# An antibody Fv against an anti-sigma factor antagonist

The starting design is an antibody Fv modelled against a largely helical face of an anti-sigma factor antagonist from a Rhodospirillales bacterium.

Target: MDLPSETTGDIVIISPAGRIDHNSAEVFTDAIVSHVDNCAESNQKAIIDMSGVTYMSSVGLRALMIAAKRSKELDVQIVVAGMQPEMKEIFEISRFHLIFDTYASVFDATTELSQ

Starting design: VH: QVQLVETGGGLVQPGGSLRLSCEASEITFSIHVMTWVRQAPGKGLEWVSLIFNIGYDSLSDSLKGRFTVSRDNSKNTMNLEMNSLRAGDTAVYYCARFSNGSRHAMDVWGQGTTVTVSS VL: AIQLTQSPSSLSASVGDRVTITCQATHDIENFLNWYQQKPGKAPKLLIYDASNLHTGVPSRFSGSGFGTTFTFTISSLQPEDIATYFCHQLRSTRMIFGPGTKVEIK

This is the structural model for those sequences.
Amino acid sequence: MDLPSETTGDIVIISPAGRIDHNSAEVFTDAIVSHVDNCAESNQKAIIDMSGVTYMSSVGLRALMIAAKRSKELDVQIVVAGMQPEMKEIFEISRFHLIFDTYASVFDATTELSQ
Amino acid sequence: QVQLVETGGGLVQPGGSLRLSCEASEITFSIHVMTWVRQAPGKGLEWVSLIFNIGYDSLSDSLKGRFTVSRDNSKNTMNLEMNSLRAGDTAVYYCARFSNGSRHAMDVWGQGTTVTVSS
Amino acid sequence: AIQLTQSPSSLSASVGDRVTITCQATHDIENFLNWYQQKPGKAPKLLIYDASNLHTGVPSRFSGSGFGTTFTFTISSLQPEDIATYFCHQLRSTRMIFGPGTKVEIK
């Protein structure tokens, strides 16, 4: 499946939605890594807008870790925004806030990345 | 009970290299995020790097390209490869462990190993 | 990037005094702030995690409070063994940063 995305200046906003579990995690991994690769080719930064994500399993978190490793390899800045309370708790317990800088909203993330 | 021991410090000339090791006595080493923190003489604490148990690592921006962090969970060790050393890298280097669960803290620290970079 | 300041940079107090140290962050870090004690020649030791929770085995005279950008660390009754430098540390961002430290001495 393709992840909806939107570009504003040099920032790409990637908007997954729904549940990311065993059924969707492989497709999610491929899509998010493809976005990271495209950002590298175009000298863009990425925001993952998590506001539409209601659940993410451990396999979904692994997908994000793969994307983070790829973004580090390619020197692509990637951040996370808009997590629902349950998702925010999952990130904190998993220490993913040490992997991705996180923001309350896409607006906050965009403001920070526009420096 | 839980102990971290750093080794590999010493005197080195500018441009030289050192490899630091941190060995843990705890059998659950393989499930912890690990960090390196350094402290120059008379100065504050400076984060150097972190490494997740399953492969993600990061370093302080000023050290990228010169330092590399790695771990070997089968030996309960974390390593810091330091290259192109400068006088400003002179410090005590501590390894530290992140707590598990909902706590967000480095709850176990080693005693440190001293690196001195001088001509 | 998030920066931390601490005030004061040093202080002297008498045994039994109440000591207060403030840590300020340039960005909202929620409660992702910890306090460490470092005695001369020793490794740092965790005292307080997540702004206000006492780490196991830490004396109850130590406390912390705050949320967002302003955090306070308090020693309710200073003891001779509390001579140390105290550091705040934020863990909200991928660039974990320590405050510059506050040196506490006995008059």
């Amino acid at each position: 499946m393709d992840l909806p995305s939107e570009t504003t200046g040099d920032i790409v906003i990637i908007s997954p939605a729904g549940r990311i579990d065993h059924n969707s995690a492989e497709v999610f991994t491929d899509a998010i890594v493809s976005h990271v690769d495209n950002c590298a080719e175009s000298n863009q930064k990425a925001i993952i807008d998590m506001s539409g994500v209601t659940y993410m399993s451990s396999v979904g978190l692994r997908a994000l870790m793969i994307a983070a490793k790829r973004s580090k390899e390619l020197d692509v800045q990637i951040v996370v925004a808009g997590m629902q309370p349950e998702m925010k708790e999952i990130f904190e317990i998993s220490r993913f806030h040490l992997i991705f800088d996180t923001y309350a909203s896409v607006f906050d993330a965009t403001t920070e990345l526009s420096q | 009970q839980v102990q971290l021991v750093e080794t590999g410090g010493g005197l080195v000339q500018p441009g030289g290299s050192l490899r630091l090791s941190c060995e843990a006595s705890e059998i659950t080493f393989s499930i912890h995020v690990m960090t390196w923190v350094r402290q120059a003489p008379g100065k504050g604490l400076e984060w150097v790097s972190l490494i997740f148990n399953i492969g993600y690592d990061s370093l302080s921006d000023s050290l990228k390209g010169r330092f590399t962090v790695s771990r070997d969970n089968s030996k309960n060790t974390m390593n810091l490869e330091m290259n192109s050393l400068r006088a400003g890298d002179t410090a005590v280097y501590y390894c530290a462990r992140f707590s598990n669960g909902s706590r967000h803290a480095m709850d176990v620290w080693g005693q440190g190993t001293t690196v001195t970079v001088s001509s | 990037a998030i920066q931390l300041t601490q005030s004061p940079s040093s202080l002297s107090a008498s045994v039994g005094d109440r000591v207060t140290i403030t840590c300020q962050a340039t960005h909202d870090i929620e409660n992702f702030l910890n306090w460490y004690q470092q005695k001369p020649g020793k490794a740092p030791k965790l005292l307080i995690y997540d702004a206000s929770n006492l780490h196991t085995g830490v004396p109850s005279r130590f406390s912390g409070s705050g949320f967002g950008t302003t955090f306070t660390f308090t020693i309710s009754s200073l003891q001779p063994e509390d001579i140390a430098t105290y550091f705040c540390h934020q863990l909200r961002s991928t660039r974990m940063i320590f405050g510059p430290g506050t040196k506490v001495e006995i008059k």

All structures and binding changes here are computed, not measured in the lab. Numbering runs sequentially along each chain. Binder residues are marked heavy or light; all others belong to the target.

Heavy CDR2 covers M65, A68, L98 and I99, while the heavy CDR3 backbone hydrogen-bonds to R95. Light CDR3 follows the stretch from H97 to T102, and light CDR1 meets K88 and E92. Each mutant is compared with the parent sequence, the best design so far.

## Heavy H32Y and heavy R103I

Are these substitutions expected to increase affinity?

Result: Yes, an increase is expected, and both carry forward.

Heavy position 32 has no lasting target contact with either side chain. Heavy I103 keeps the arginine's backbone hydrogen bond to R95. The contacts do not explain the gain, though removing a positive charge near R95 may help.

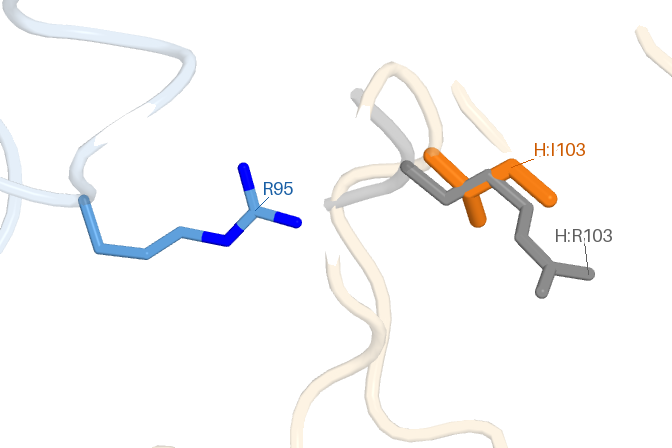
Heavy R103I beside target R95, with the old side chain gray, the new one orange and the target blue. Each close-up shows one of several predicted models, with close polar atoms joined by dashes; some don't hold up in repeat predictions, and the text doesn't count them.

## Heavy Y56W and light S93V

Would this mutant hurt the binder's grip?

Result: Yes, predicted binding weakens sharply. The parent sequence stays.

Heavy W56 keeps the tyrosine's contacts with M65, A68 and I99 and adds K69. Light position 93 still only grazes the target, while heavy H104 loses its hydrogen bond to R95. Extra bulk at either position may shift the fit.

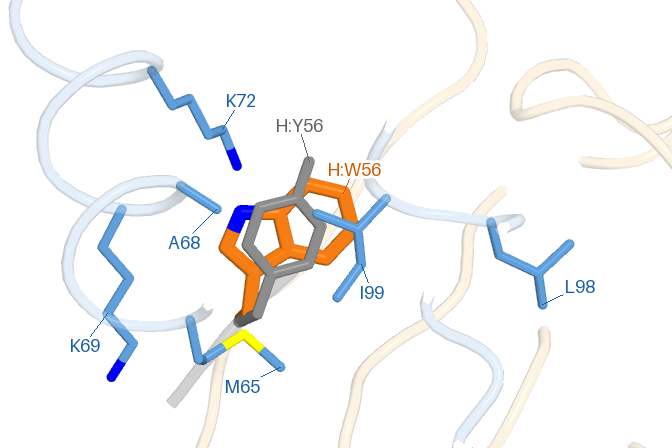
Heavy Y56W among target M65, A68, K69, K72, L98 and I99.

## Heavy N100D and heavy H104Q

What binding outcome is expected?

Result: Likely comparable to the parent sequence, which is retained.

Heavy H104 rests against E92 and hydrogen-bonds to R95. Glutamine bonds to R95, H97 and the E92 backbone, while heavy position 100 stays marginal. Light L91 gains a backbone bond to H97, but heavy F52 loses L98. The added hydrogen bonds bring no net gain here.

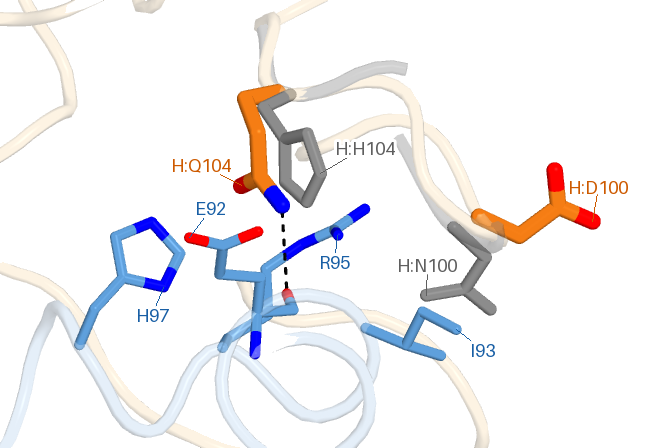
Heavy H104Q and heavy N100D near target E92, I93, R95 and H97.

## Heavy I54M and light E30K

Does this pair raise binding?

Result: It doesn't; it lowers predicted binding, and neither substitution is kept.

Methionine at heavy 54 contacts M65, as isoleucine does. Light K30 trades a salt bridge with K88 for one with E92, relieving a like-charge pairing. However, light R92 loses its hydrogen bonds to T102 and light T94 its backbone bond to D101, which may outweigh that relief.

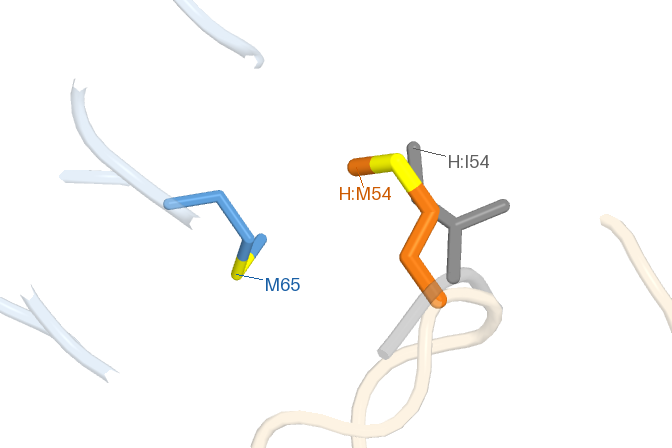
Heavy I54M against target M65.

## Light F32Y, L91G, S93G and T94S

Does this mutant bind more tightly than the parent sequence?

Result: No; modelled binding is weaker, so it is set aside.

Light Y32 adds a hydrogen bond to E92 but leaves H97. Light G93 bonds to the H97 backbone, and light position 91 remains peripheral. Light S94 preserves the bonds to D101 but, lacking threonine's methyl group, loses the packing along L98 to D101. That loss, or flexibility from the glycines, may be responsible.

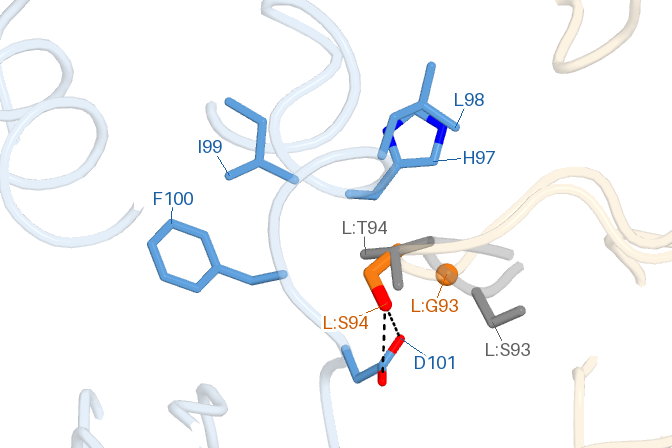
Light T94S and light S93G along target H97 to D101.

## Heavy H104Q and heavy M106L

Is this mutant an improvement?

Result: Yes, a predicted improvement. It becomes the parent sequence.

Heavy Q104 replaces histidine's hydrogen bond to R95 with packing, and its amide bonds to H97 and the E92 backbone. Light L91 gains a backbone bond to H97. Heavy position 106 has no stable target contact either way. Since heavy H104Q is neutral alongside heavy N100D, either the leucine helps indirectly or the aspartate may cancel a benefit.

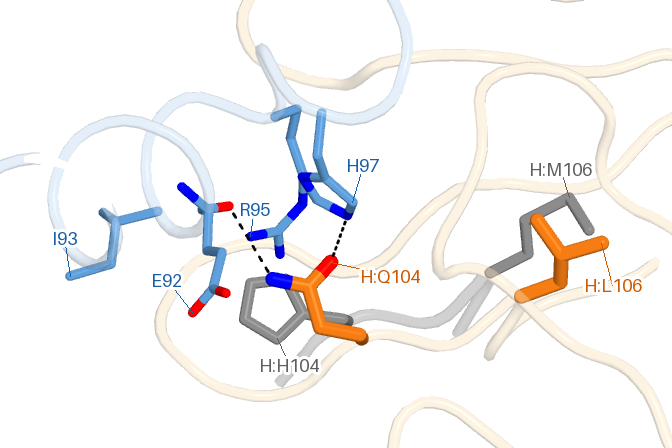
Heavy H104Q and heavy M106L with target E92, I93, R95 and H97.

## Heavy I31D, I54T and D57E with light L91V

Are these substitutions expected to increase affinity?

Result: Yes, an increase is expected, and all four join the parent sequence.

Heavy position 31 stays out of contact. Heavy T54 retains M65 and a backbone bond to K69, and light V91 retains the backbone bond to H97. Heavy E57 keeps its backbone bond to K72 but loses the salt bridge. Elsewhere, heavy Y56 gains K72, heavy Q104 bonds to R95 and light M96 meets L98. This suggests better overall seating, attributable to no single substitution.

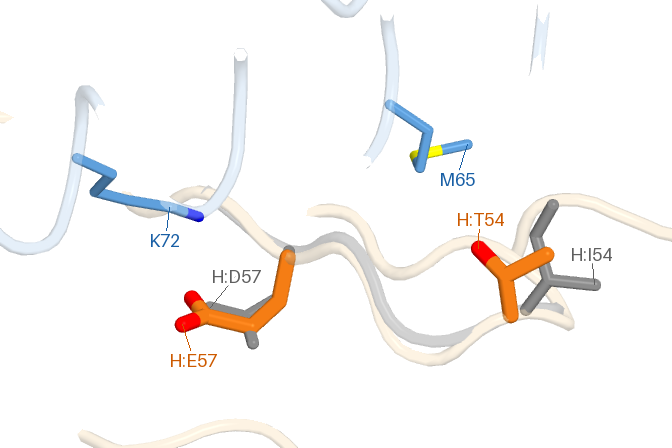
Heavy I54T and heavy D57E near target M65 and K72.

## Heavy F52M and heavy S58I

Would this pair loosen the binder's grip?

Result: No, binding is predicted to hold steady. The parent sequence stays.

Heavy M52 keeps R95 and I99 but lacks the ring's contacts with M65 and L98. Heavy position 58 goes from brushing K72 to packing against I99. That hydrophobic contact may compensate, even as hydrogen bonds to K69, R95 and H97 are lost elsewhere.

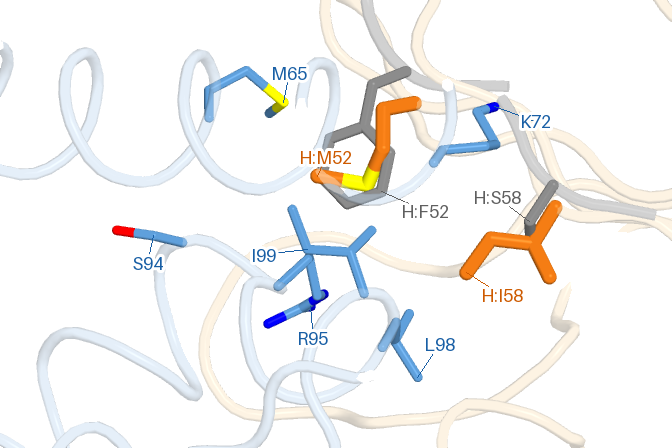
Heavy F52M and heavy S58I with target M65, K72, R95, L98 and I99.

## Heavy E57D and light E30Y

How is binding expected to compare with the parent sequence?

Result: Likely much impaired, and the mutant is dropped.

Heavy D57 restores the salt bridge to K72, but heavy Y56 loses K72 and heavy T54 its bond to K69. Light Y30 gives up glutamate's salt bridge with K88 and finds no steady partner. Both mutants that replace light E30 fare worse, suggesting this charge pair matters, though neither isolates it.

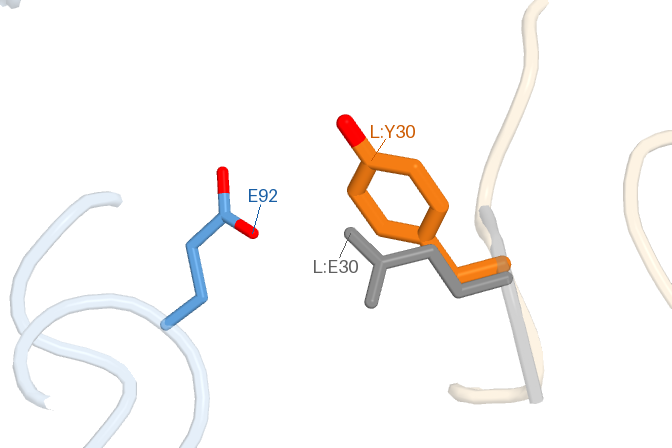
Light E30Y near target E92, with the old binder laid onto the new pose.

## Heavy F98G and heavy G101Y

Do these substitutions raise binding?

Result: They don't; computed binding falls steeply. Neither is kept.

Heavy G98 loses the ring that lies against R95 and L98. Heavy Y101 loses glycine's backbone bond to R95, and heavy N100 loses its own. Although heavy S102 picks one up, the loop probably cradles R95 less well without the ring and the glycine's freedom to turn.

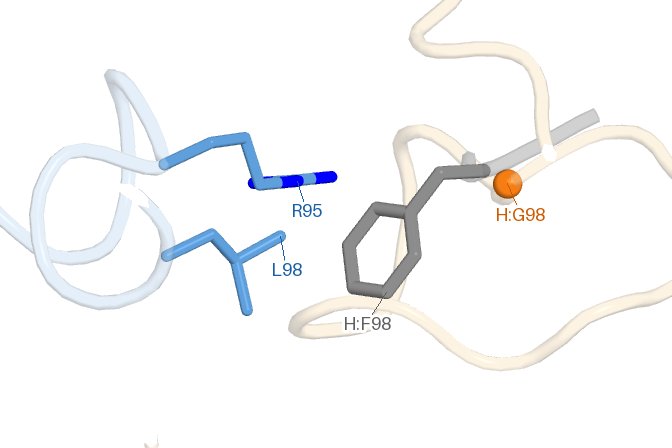
Heavy F98G beside target R95 and L98.

## Heavy F52L and light T94L

Does this mutant bind more tightly?

Result: No; predicted binding is far weaker. The parent sequence stands.

In the parent sequence, heavy F52 spans M65, R95, L98 and I99, and light T94 hydrogen-bonds to D101. Leucine offers neither a broad ring nor a hydroxyl. The mutant cannot be placed reliably, so its contacts are unknown.

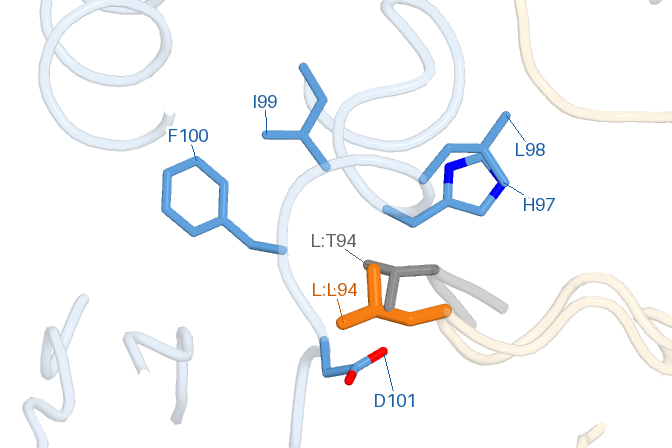
Light T94L along target H97 to D101, with the mutant laid onto the parent's pose.

## Heavy T54I and heavy I103R

Are these reversions an improvement?

Result: No, predicted binding is on par, and the parent sequence is retained.

Heavy I54 only skims M65 and lacks threonine's backbone bond to K69. Heavy R103 keeps the backbone bond to R95. Both positions appear to tolerate these exchanges, which cautions against crediting them for the earlier gains.

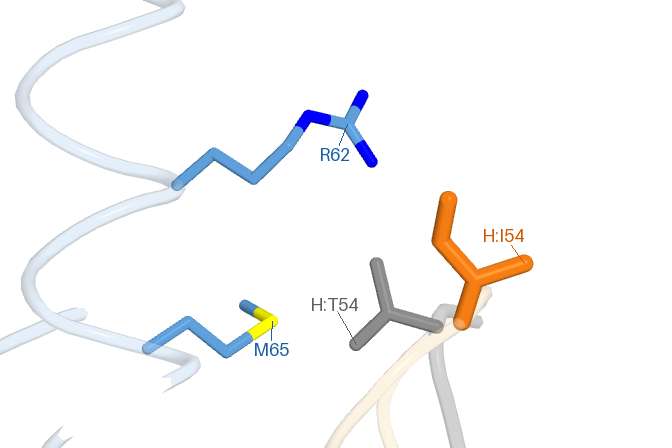
Heavy T54I near target R62 and M65.

## Heavy T54K and I103P with light F32W and S93T

Is this combination expected to increase affinity?

Result: No; a large decrease is expected, and it is discarded.

No dependable pose emerges, so explanations are tentative. Heavy K54 puts positive charge near K69, and heavy P103 constrains backbone that bonds to R95. Light W32 enlarges a ring resting on E92 and H97, while light T93 alters a marginal contact.

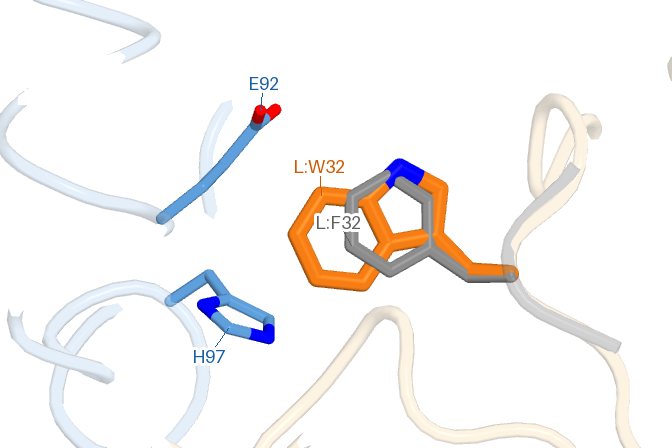
Light F32W near target E92 and H97, with the mutant laid onto the parent's pose.

## Heavy E57Q and S58Q with light H27N and R92Y

Would this mutant hurt the grip on the target?

Result: Yes, it is predicted to weaken binding greatly. Nothing carries forward.

In the parent sequence, heavy E57 bonds through its backbone to K72 and light R92 bonds to T102. Heavy S58 and light H27 sit at the fringe. The mutant's placement is too uncertain for contacts to explain the drop.

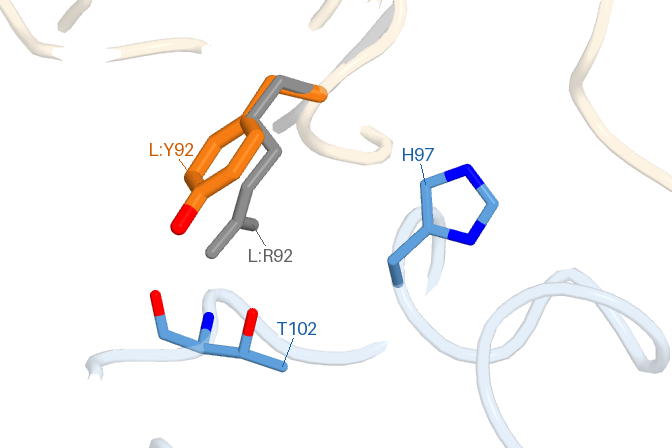
Light R92Y near target H97 and T102, with the mutant laid onto the parent's pose.

## Heavy F52L, G101E and S102R with light S93D

What outcome is expected for this set?

Result: Binding is likely to be severely impaired. The parent sequence stays.

Heavy L52 retains only I99 of the ring's partners. Heavy E101 keeps the backbone bond to R95, but heavy N100 loses its own. Of the two formerly peripheral positions, heavy R102 forms a salt bridge with E89, while light D93 brings negative charge near D101. Lost packing and repulsion plausibly outweigh the gains.

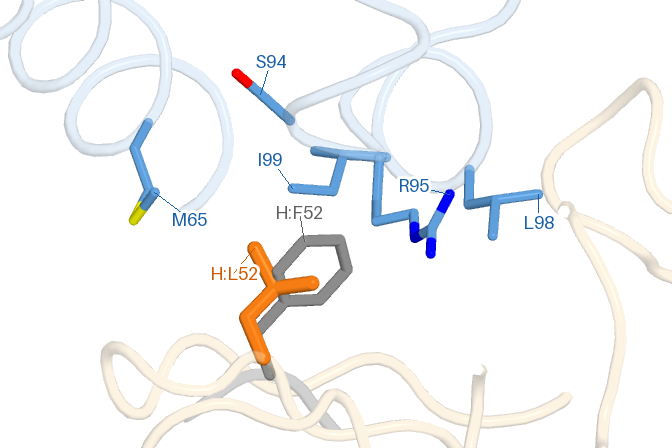
Heavy F52L among target M65, S94, R95, L98 and I99.

## Heavy F52I and light T94L

Does this pair raise binding?

Result: It doesn't; modelled binding drops substantially, and neither substitution is kept.

Heavy I52 holds I99 but loses M65, R95 and L98. Light L94 still touches L98 and I99 but loses F100 and the hydrogen bonds to D101. Hydrophobicity alone seems insufficient, although the two effects cannot be separated.

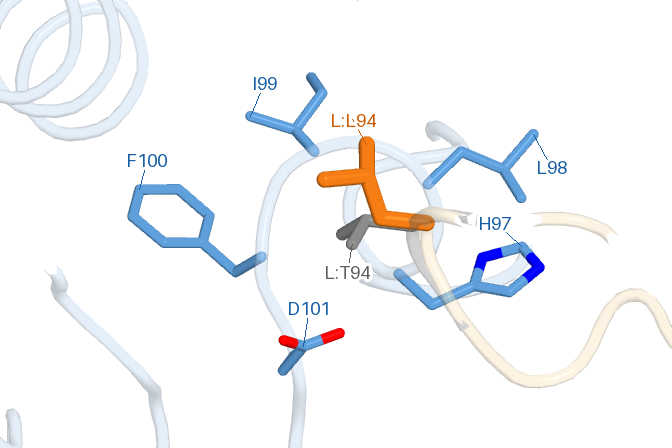
Light T94L along target H97 to D101.

## The final design

The best design combines heavy I31D, H32Y, I54T, D57E, R103I, H104Q and M106L with light L91V. Its interface is confidently modelled, and its predicted binding is far better than the starting design's.

Final design: VH: QVQLVETGGGLVQPGGSLRLSCEASEITFSDYVMTWVRQAPGKGLEWVSLIFNTGYESLSDSLKGRFTVSRDNSKNTMNLEMNSLRAGDTAVYYCARFSNGSIQALDVWGQGTTVTVSS VL: AIQLTQSPSSLSASVGDRVTITCQATHDIENFLNWYQQKPGKAPKLLIYDASNLHTGVPSRFSGSGFGTTFTFTISSLQPEDIATYFCHQVRSTRMIFGPGTKVEIK

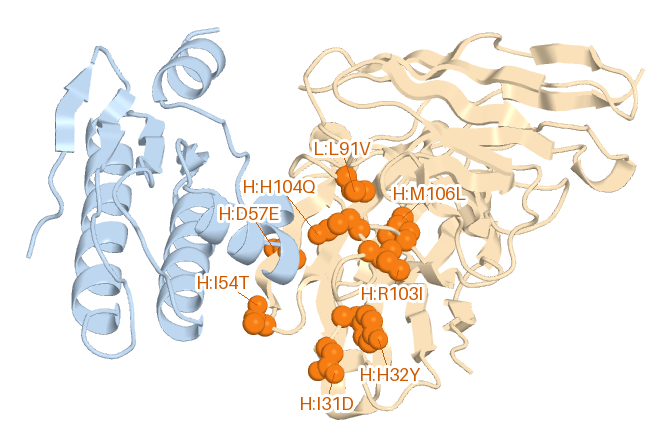
The final complex, with the target pale blue, the binder pale orange and side chains that differ from the start as orange spheres.

## What this target wants from a binder

Because every mutant combines substitutions, preferences at single positions are inferences. The predictions favor aromatic coverage of M65, L98 and I99 by heavy F52, heavy Y56 and heavy F98. Methionine at heavy 52 is tolerated alongside heavy S58I, whereas every mutant with leucine or isoleucine there fares far worse.

Around R95, they favor a heavy CDR3 that offers backbone hydrogen bonds, with glycine at heavy 101 and an amide at heavy 104 reaching E92 and H97. On the light chain, they favor acidic light E30 facing K88, light F32 against E92 and H97, light R92 bonding to T102, and light T94, which combines packing with hydrogen bonds to D101.

The predictions argue against enlarging the contacting rings to tryptophan, placing negative charge beside D101, or accepting a new salt bridge at the cost of established packing and backbone bonds.